The starting design was a 75-residue minibinder that laid two helices against a helical surface of the TnpV protein from Pseudomonadaceae.

Target sequence: MALNSQFHNVYLSMPMEASLLPELQGLPYWGRAVHEILQEVNPLLMRRLAEGQRLKAYIERKQDYLQGEAARLEREWRRLNPLGADTGYLARANWQRHCKLAVRELLIDELAKSLIGSTADL

Starting binder sequence: SLEDQLALVEGYIAETRRGLGHWQRKAEELEARAPEDDEARIGLFLARRMERRPQENLAYYQSAQAIIRARIAAQ

Here is the predicted structure of the unmutated complex.
Amino acid sequence: MALNSQFHNVYLSMPMEASLLPELQGLPYWGRAVHEILQEVNPLLMRRLAEGQRLKAYIERKQDYLQGEAARLEREWRRLNPLGADTGYLARANWQRHCKLAVRELLIDELAKSLIGSTADL
Amino acid sequence: SLEDQLALVEGYIAETRRGLGHWQRKAEELEARAPEDDEARIGLFLARRMERRPQENLAYYQSAQAIIRARIAAQ
């Protein structure tokens, strides 16, 4: 249901879009990130995409790109920050968590900057 | 050893708390400016969002700590 507390203010600020956006609930991580950041930094773009029934496709396209970029950057981070062969389970788990955090921090910042100047082109 | 594992996990908890604290302090610095400054408003939003993963990591490591402590107590 799209009326959970996390999205309640979204529906109040965009009442027309709530009934037109049936499948935004349950998005994977990057899809939720695109939706949340887009609403914050460029709500006009989000509204125009929803009015044109293009919002879901836009989010899914950005999500797919970010999923691929995250995987690429994680591989690069691991190459630059190699883990020793004798590393124990806890240190390996911590290493993997640092990798994901570093890549997410970078991509979220880049996504926000990209979305600020974006247009519906339109 | 279990004691070595406990010391390692306690270090990860401390590290995770420092990372969480960083984002919390950044958010606090930006809160006063956010109503008047769009860059600060966006920065605040992103800082708050960056707290989510350290909070999850902290919960994970605290669960591991409890398990290890229980195993030590059972020796």

All structures were computer-generated, and every effect on binding was predicted from them rather than measured.

On binder helix 1, Q5, L8, V9 and Y12 gathered around target L90, while E15 hydrogen-bonded to target H98 and W23 rested against target E105. On helix 2, I42, F45, L46 and M50 covered a largely nonpolar stretch that included target I37, V41, I108, A112 and I116. Beside it, binder R41 formed a salt bridge with target E40, and binder R49 and R52 paired with target E36. Farther along, binder R53 lay against target L101, near target R97 and R104, and binder N57, Y60 and Y61 surrounded target R97.

Trial 1 introduced V9W in helix 1, and predicted binding declined. Valine had rested against target L90, whereas the tryptophan variant could not be placed on the target with confidence. The indole was probably too bulky for a space that accommodated a small branched side chain. The starting design remained the current lead.

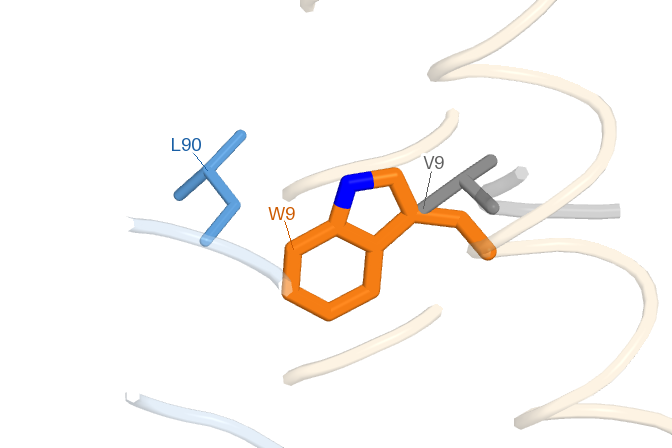
V9W beside target L90, with the old side chain in gray, the new one in orange and the target residue in blue. Only one of the repeated predictions is pictured each time, with dashes for its possible hydrogen bonds; some don't hold up in repeat predictions, and the text doesn't count them.

Trial 2 had the binder take on Y61F in helix 2, with essentially no change in predicted binding. Phenylalanine gave up the hydrogen bond to target N94 but lay against both N94 and R97, and binder Y60 gained contact with target A93. The hydroxyl appeared dispensable while the ring stayed in place. The replacement was not kept.

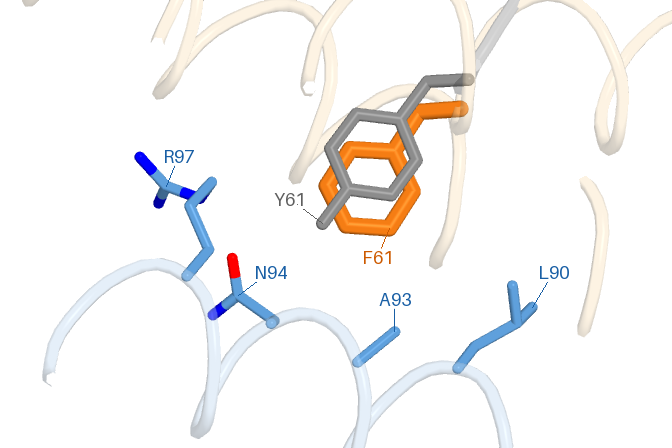
Y61F with target L90, A93, N94 and R97.

The finding for Y12N, in trial 3, was that it weakened the predicted interaction. From helix 1, the tyrosine had contacted target L90, A91 and N94 and hydrogen-bonded to the backbone of A91. With asparagine, no reliable binding arrangement emerged. A short polar amide probably could not supply the reach or the packing surface of the ring, and Y12 was retained.

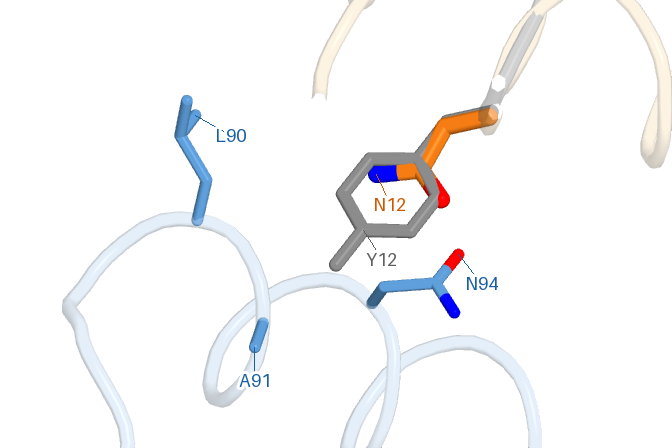
Y12N laid onto the earlier design's pose, with target L90, A91 and N94.

Relative to the current lead, L44G in trial 4 gave a better predicted binder. Neither leucine nor glycine at this helix 2 position touched the target consistently, so the contacts did not explain the gain. Glycine usually destabilizes a helix, which made the result a poor basis for a general rule. L44G was carried forward.

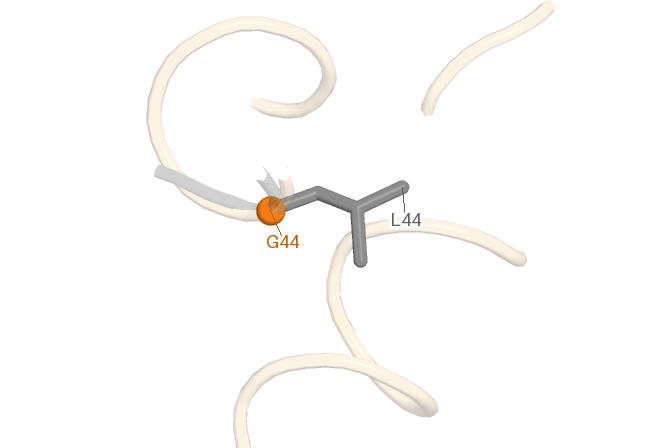
L44G, with no target residue close enough to be drawn.

Introducing Q5M in trial 5 brought a large decline in predicted binding. Glutamine, near the start of helix 1, had lain against target L90, and the methionine variant had no dependable placement. Methionine would ordinarily suit a neighboring leucine, so the old contact offered little explanation. The polar amide may have mattered at this edge of the interface, and Q5 stayed.

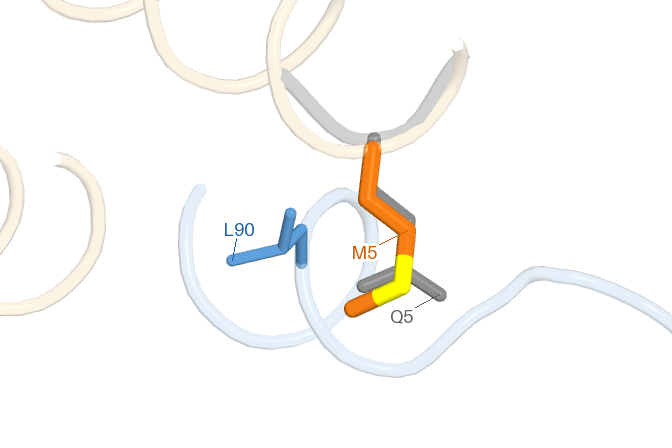
Q5M laid onto the earlier design's pose, with target L90.

When the binder took on L46H in trial 6, the result was a large loss of predicted binding. Leucine had reached from helix 2 to target I37 and A112, but with histidine the modelled complex became uncertain. These nonpolar target side chains offer an imidazole no hydrogen-bonding partner, which probably made it costly to bury. The current lead was unchanged.

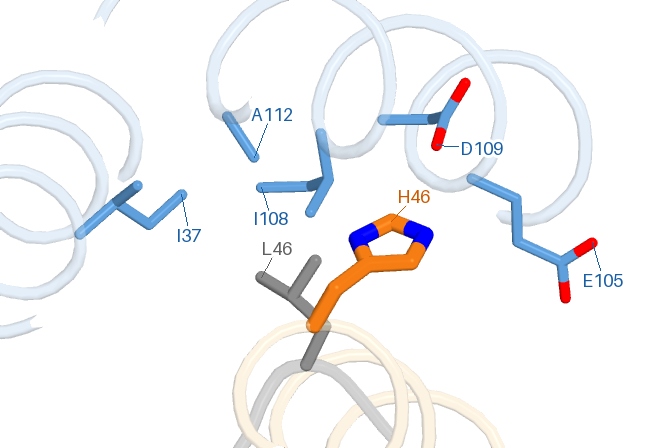
L46H with target I37, E105, I108, D109 and A112.

Trial 7 showed that R49I, in helix 2, greatly weakened the predicted interaction. Arginine had combined a salt bridge to target E36 and a hydrogen bond to target Y29 with packing against target A33 and I37. The variant could not be positioned reliably and was set aside. Isoleucine offered nonpolar surface, but presumably lacked the length and polar tip that this mixed site favored.

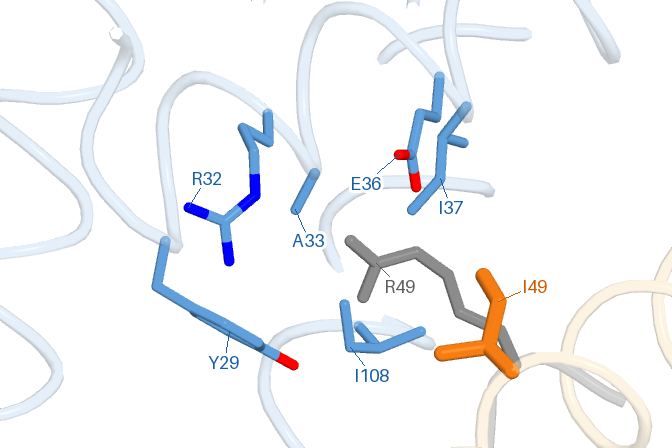
R49I laid onto the earlier design's pose, with target Y29, A33, E36 and I37 among the residues drawn.

Compared with the current lead, I42L in trial 8 produced a far poorer predicted binder. Isoleucine, early in helix 2, had touched target V41, and the leucine variant yielded no trustworthy arrangement. Because the two side chains match in size and differ in branching, the result suggested that shape mattered here as well as hydrophobicity. I42 was retained.

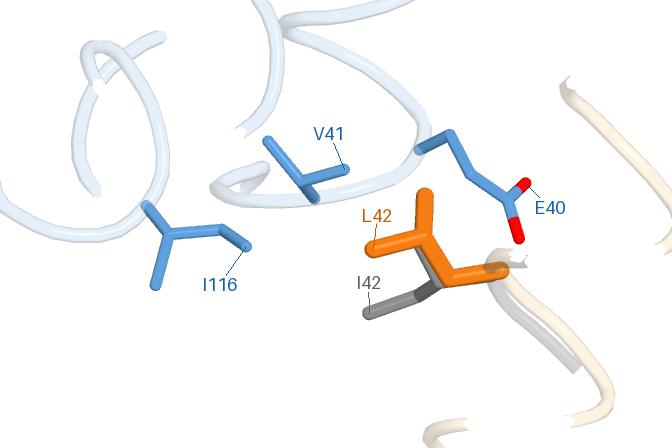
I42L with target E40, V41 and I116.

Trial 9 introduced R52K in helix 2, and predicted binding fell. The salt bridge to target E36 disappeared, and lysine found no lasting contact in its place. Binder R49 also lost its hydrogen bond to target Y29, although binder R53 no longer sat near the like charge of target R97. Positive charge alone seemed insufficient at position 52, perhaps because the longer arginine reached the carboxylate more readily. R52 stayed.

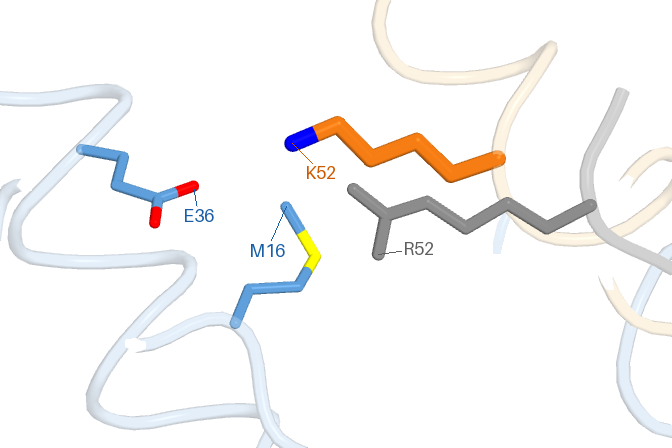
R52K with target M16 and E36.

Giving the binder D4E in trial 10 resulted in about the same predicted binding. Neither acidic residue engaged the target steadily from this early position in helix 1, consistent with a site that tolerated an extra methylene. Binder F45 lost its contact with target E36 at no evident cost. The replacement was not adopted.

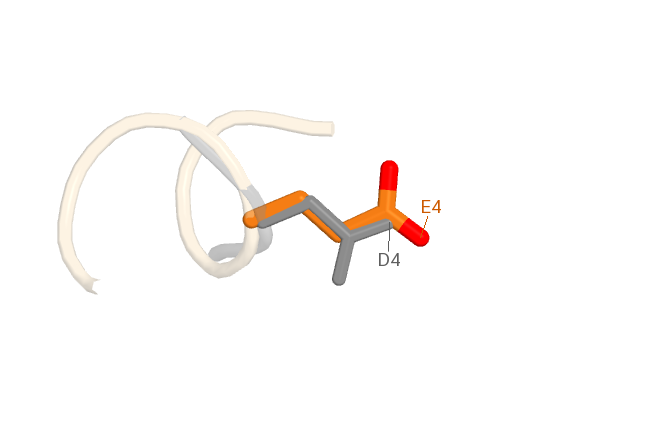
D4E, with no target residue near enough to be shown.

The effect of Y12H, in trial 11, was to weaken the predicted interaction sharply. Tyrosine in the current lead covered target L90, A91 and N94, whereas the histidine variant had no well-defined position on the target. An aromatic ring as such was apparently not enough, and the smaller, more polar imidazole probably matched this patch poorly. Y12 was again retained.

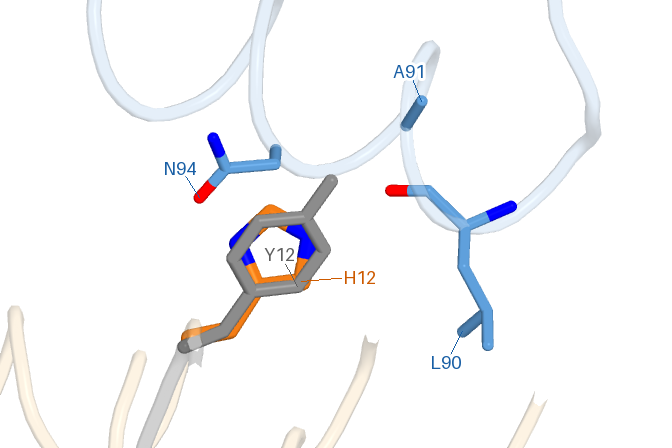
Y12H laid onto the earlier design's pose, with target L90, A91 and N94.

Relative to the current lead, R49K in trial 12 gave a poorer predicted binder. Lysine preserved the salt bridge to target E36 and the contact with I37, but lost those with target Y29 and A33. Elsewhere, binder R53 came against target R104 and binder E56 formed a salt bridge with it, without making up the difference. Arginine seemed to contribute through its broader fit as well as its charge, and it was kept.

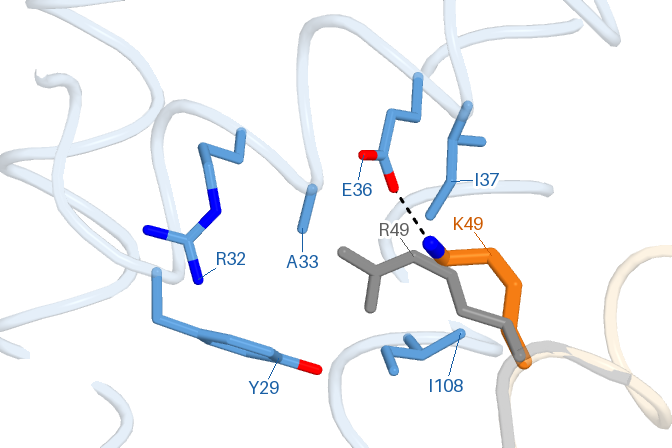
R49K with target Y29, R32, A33, E36, I37 and I108.

Introducing F45M in trial 13 led to a steep decline in predicted binding. The phenyl ring had extended from helix 2 across target E36, I37 and E40, and no credible complex was obtained with methionine. A flat, rigid ring probably covered the isoleucine and the aliphatic parts of the glutamates better than a flexible chain could. The variant was dropped.

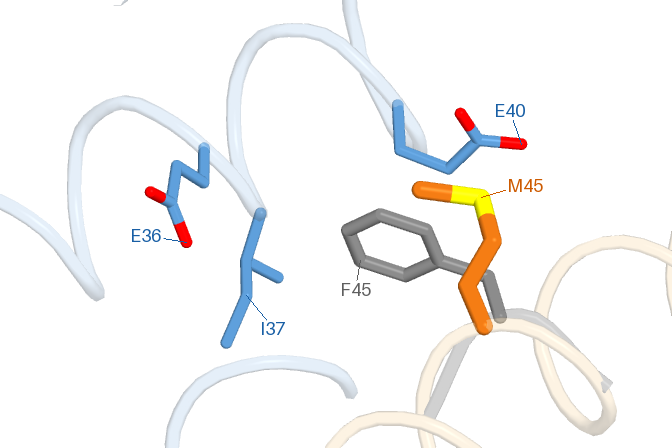
F45M laid onto the earlier design's pose, with target E36, I37 and E40.

When the binder took on P54Y in trial 14, the result was a large improvement in predicted binding. Both residues contacted target L101. Binder R53 gained contact with target Y29 and was no longer close to target R97, while binder R49 lost its hydrogen bond to Y29. Proline interrupts helical backbone hydrogen bonding, so its removal may have relaxed helix 2, and tyrosine also offered the target leucine a broader surface. The trial did not separate these effects. P54Y joined L44G in the current lead.

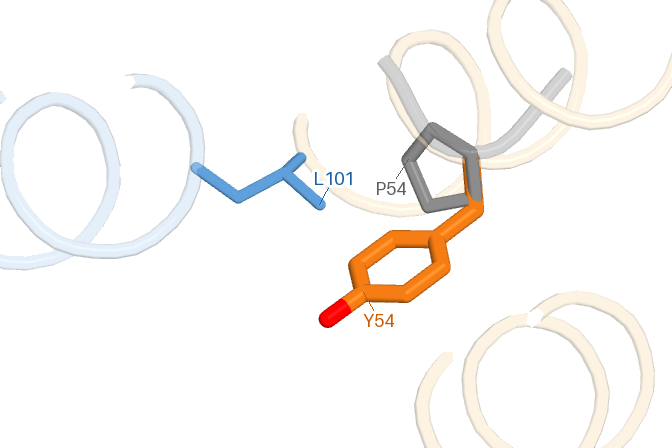
P54Y with target L101.

Trial 15 showed that R53N, at the adjacent position, greatly strengthened the predicted interaction. Arginine had touched target Y29, L101 and R104, holding its positive charge close to that of R104. Asparagine gave up this packing and hydrogen-bonded to target Y29. Relief of charge repulsion, together with the new polar contact, probably outweighed the lost surface. R53N was carried forward with L44G and P54Y.

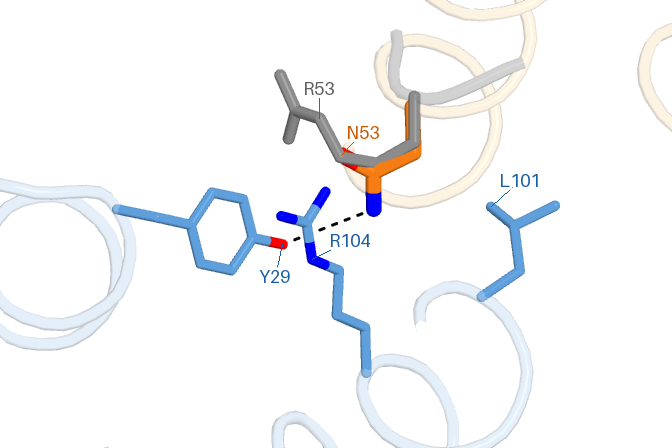
R53N with target Y29, L101 and R104.

Against this current lead, Y60F in trial 16 gave a roughly equivalent predicted binder. The helix 2 tyrosine had hydrogen-bonded to target Y89 and rested on target A93 and R97. Phenylalanine lost the hydrogen bond but stayed in contact with the same residues, suggesting that the ring supplied most of the benefit. The current lead kept Y60.

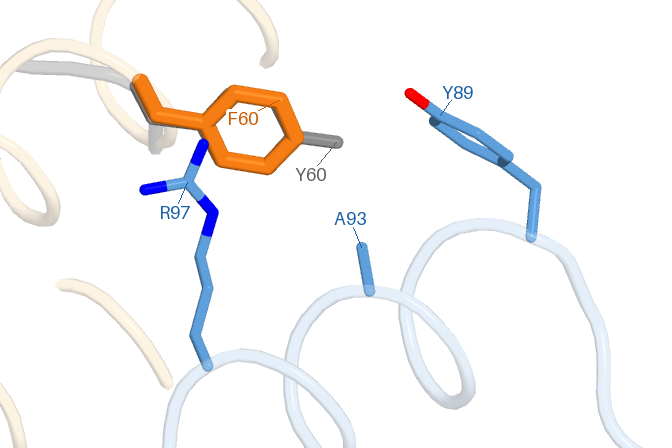
Y60F with target Y89, A93 and R97.

Trial 17 introduced Y60W, and predicted binding declined. Tryptophan also lay against target Y89, A93 and R97, and binder Y61 gained contact with R97. The missing hydrogen bond was an unlikely cause, since phenylalanine had done without it. The larger indole may have fitted less comfortably, although the contacts showed no clear defect. The replacement was not kept.

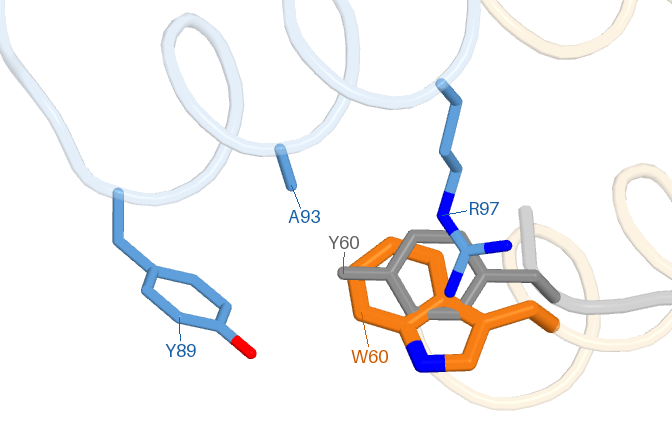
Y60W with target Y89, A93 and R97.

Giving the binder R49D in trial 18 resulted in weaker predicted binding. The salt bridge to target E36 and the packing against A33 and I37 were lost, the binder shifted, and aspartate only grazed target Y29 and I108. A short acidic side chain probably could neither span the site nor sit favorably near target E36. Charge was not the whole explanation at this position, as lysine had also fallen short. R49 stayed.

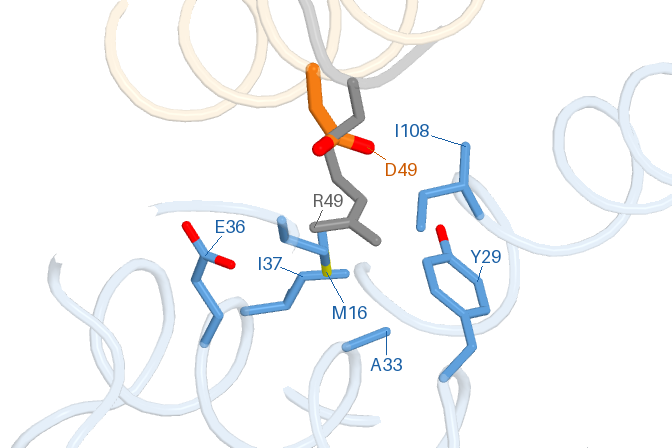
R49D with target M16, Y29, A33, E36, I37 and I108.

The finding for Y12M, in trial 19, was that it greatly weakened the predicted interaction. Methionine still touched target L90 and N94 but no longer reached A91. Binder I42, N57 and Y60 lost packing against target I116, R97 and A93, respectively, while binder M50 gained contact with target R104. Taken with the asparagine and histidine variants, this suggested that the full tyrosine side chain helped seat the whole binder. The replacement was rejected.

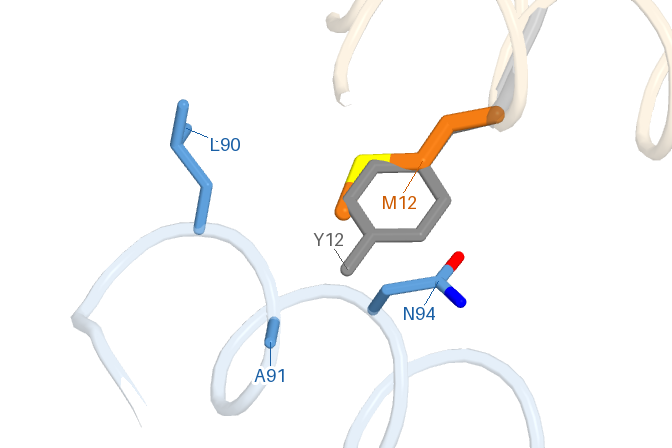
Y12M with target L90, A91 and N94, the old binder laid onto the new pose.

The best design overall carried L44G, P54Y and R53N. It was predicted to bind far better than the starting design, and its interface was modelled with confidence.

Final binder sequence: SLEDQLALVEGYIAETRRGLGHWQRKAEELEARAPEDDEARIGGFLARRMERNYQENLAYYQSAQAIIRARIAAQ

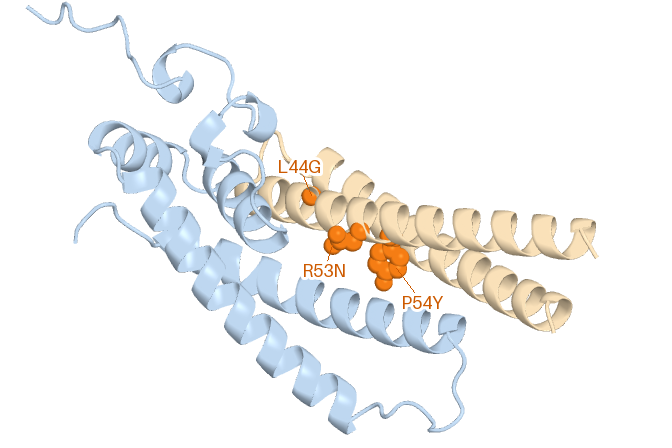
The whole final complex, with the target in pale blue, the binder in pale orange and the side chains that differ from the start as orange spheres.

The predictions favored a binder that closely matched the nonpolar patches of this target. Against target L90, A91 and N94, they preferred tyrosine at binder position 12 to every alternative tried. Along the surface around target I37, V41 and A112, they favored the beta-branched I42, the aromatic F45 and the aliphatic L46 of the binder. Target E36 was best served by arginine at binder positions 49 and 52, with lysine an inadequate substitute at either.

Near target Y29, L101 and R104, the predictions favored a small, neutral hydrogen-bonding residue at binder position 53 and tyrosine over proline at 54. Binder positions 60 and 61 accepted either tyrosine or phenylalanine, and glycine was preferred to leucine at 44 for reasons the contacts did not reveal. Binder L8, E15, W23, R41, M50 and N57 also lined the final interface, but their importance was not tested.

The computed results argued against a positive charge facing target R104, proline within this stretch of helix 2, tryptophan at binder positions 9 and 60, methionine at 5, and a polar ring at 46. They also argued against assuming that a conservative replacement is harmless, since even I42L carried a large predicted cost.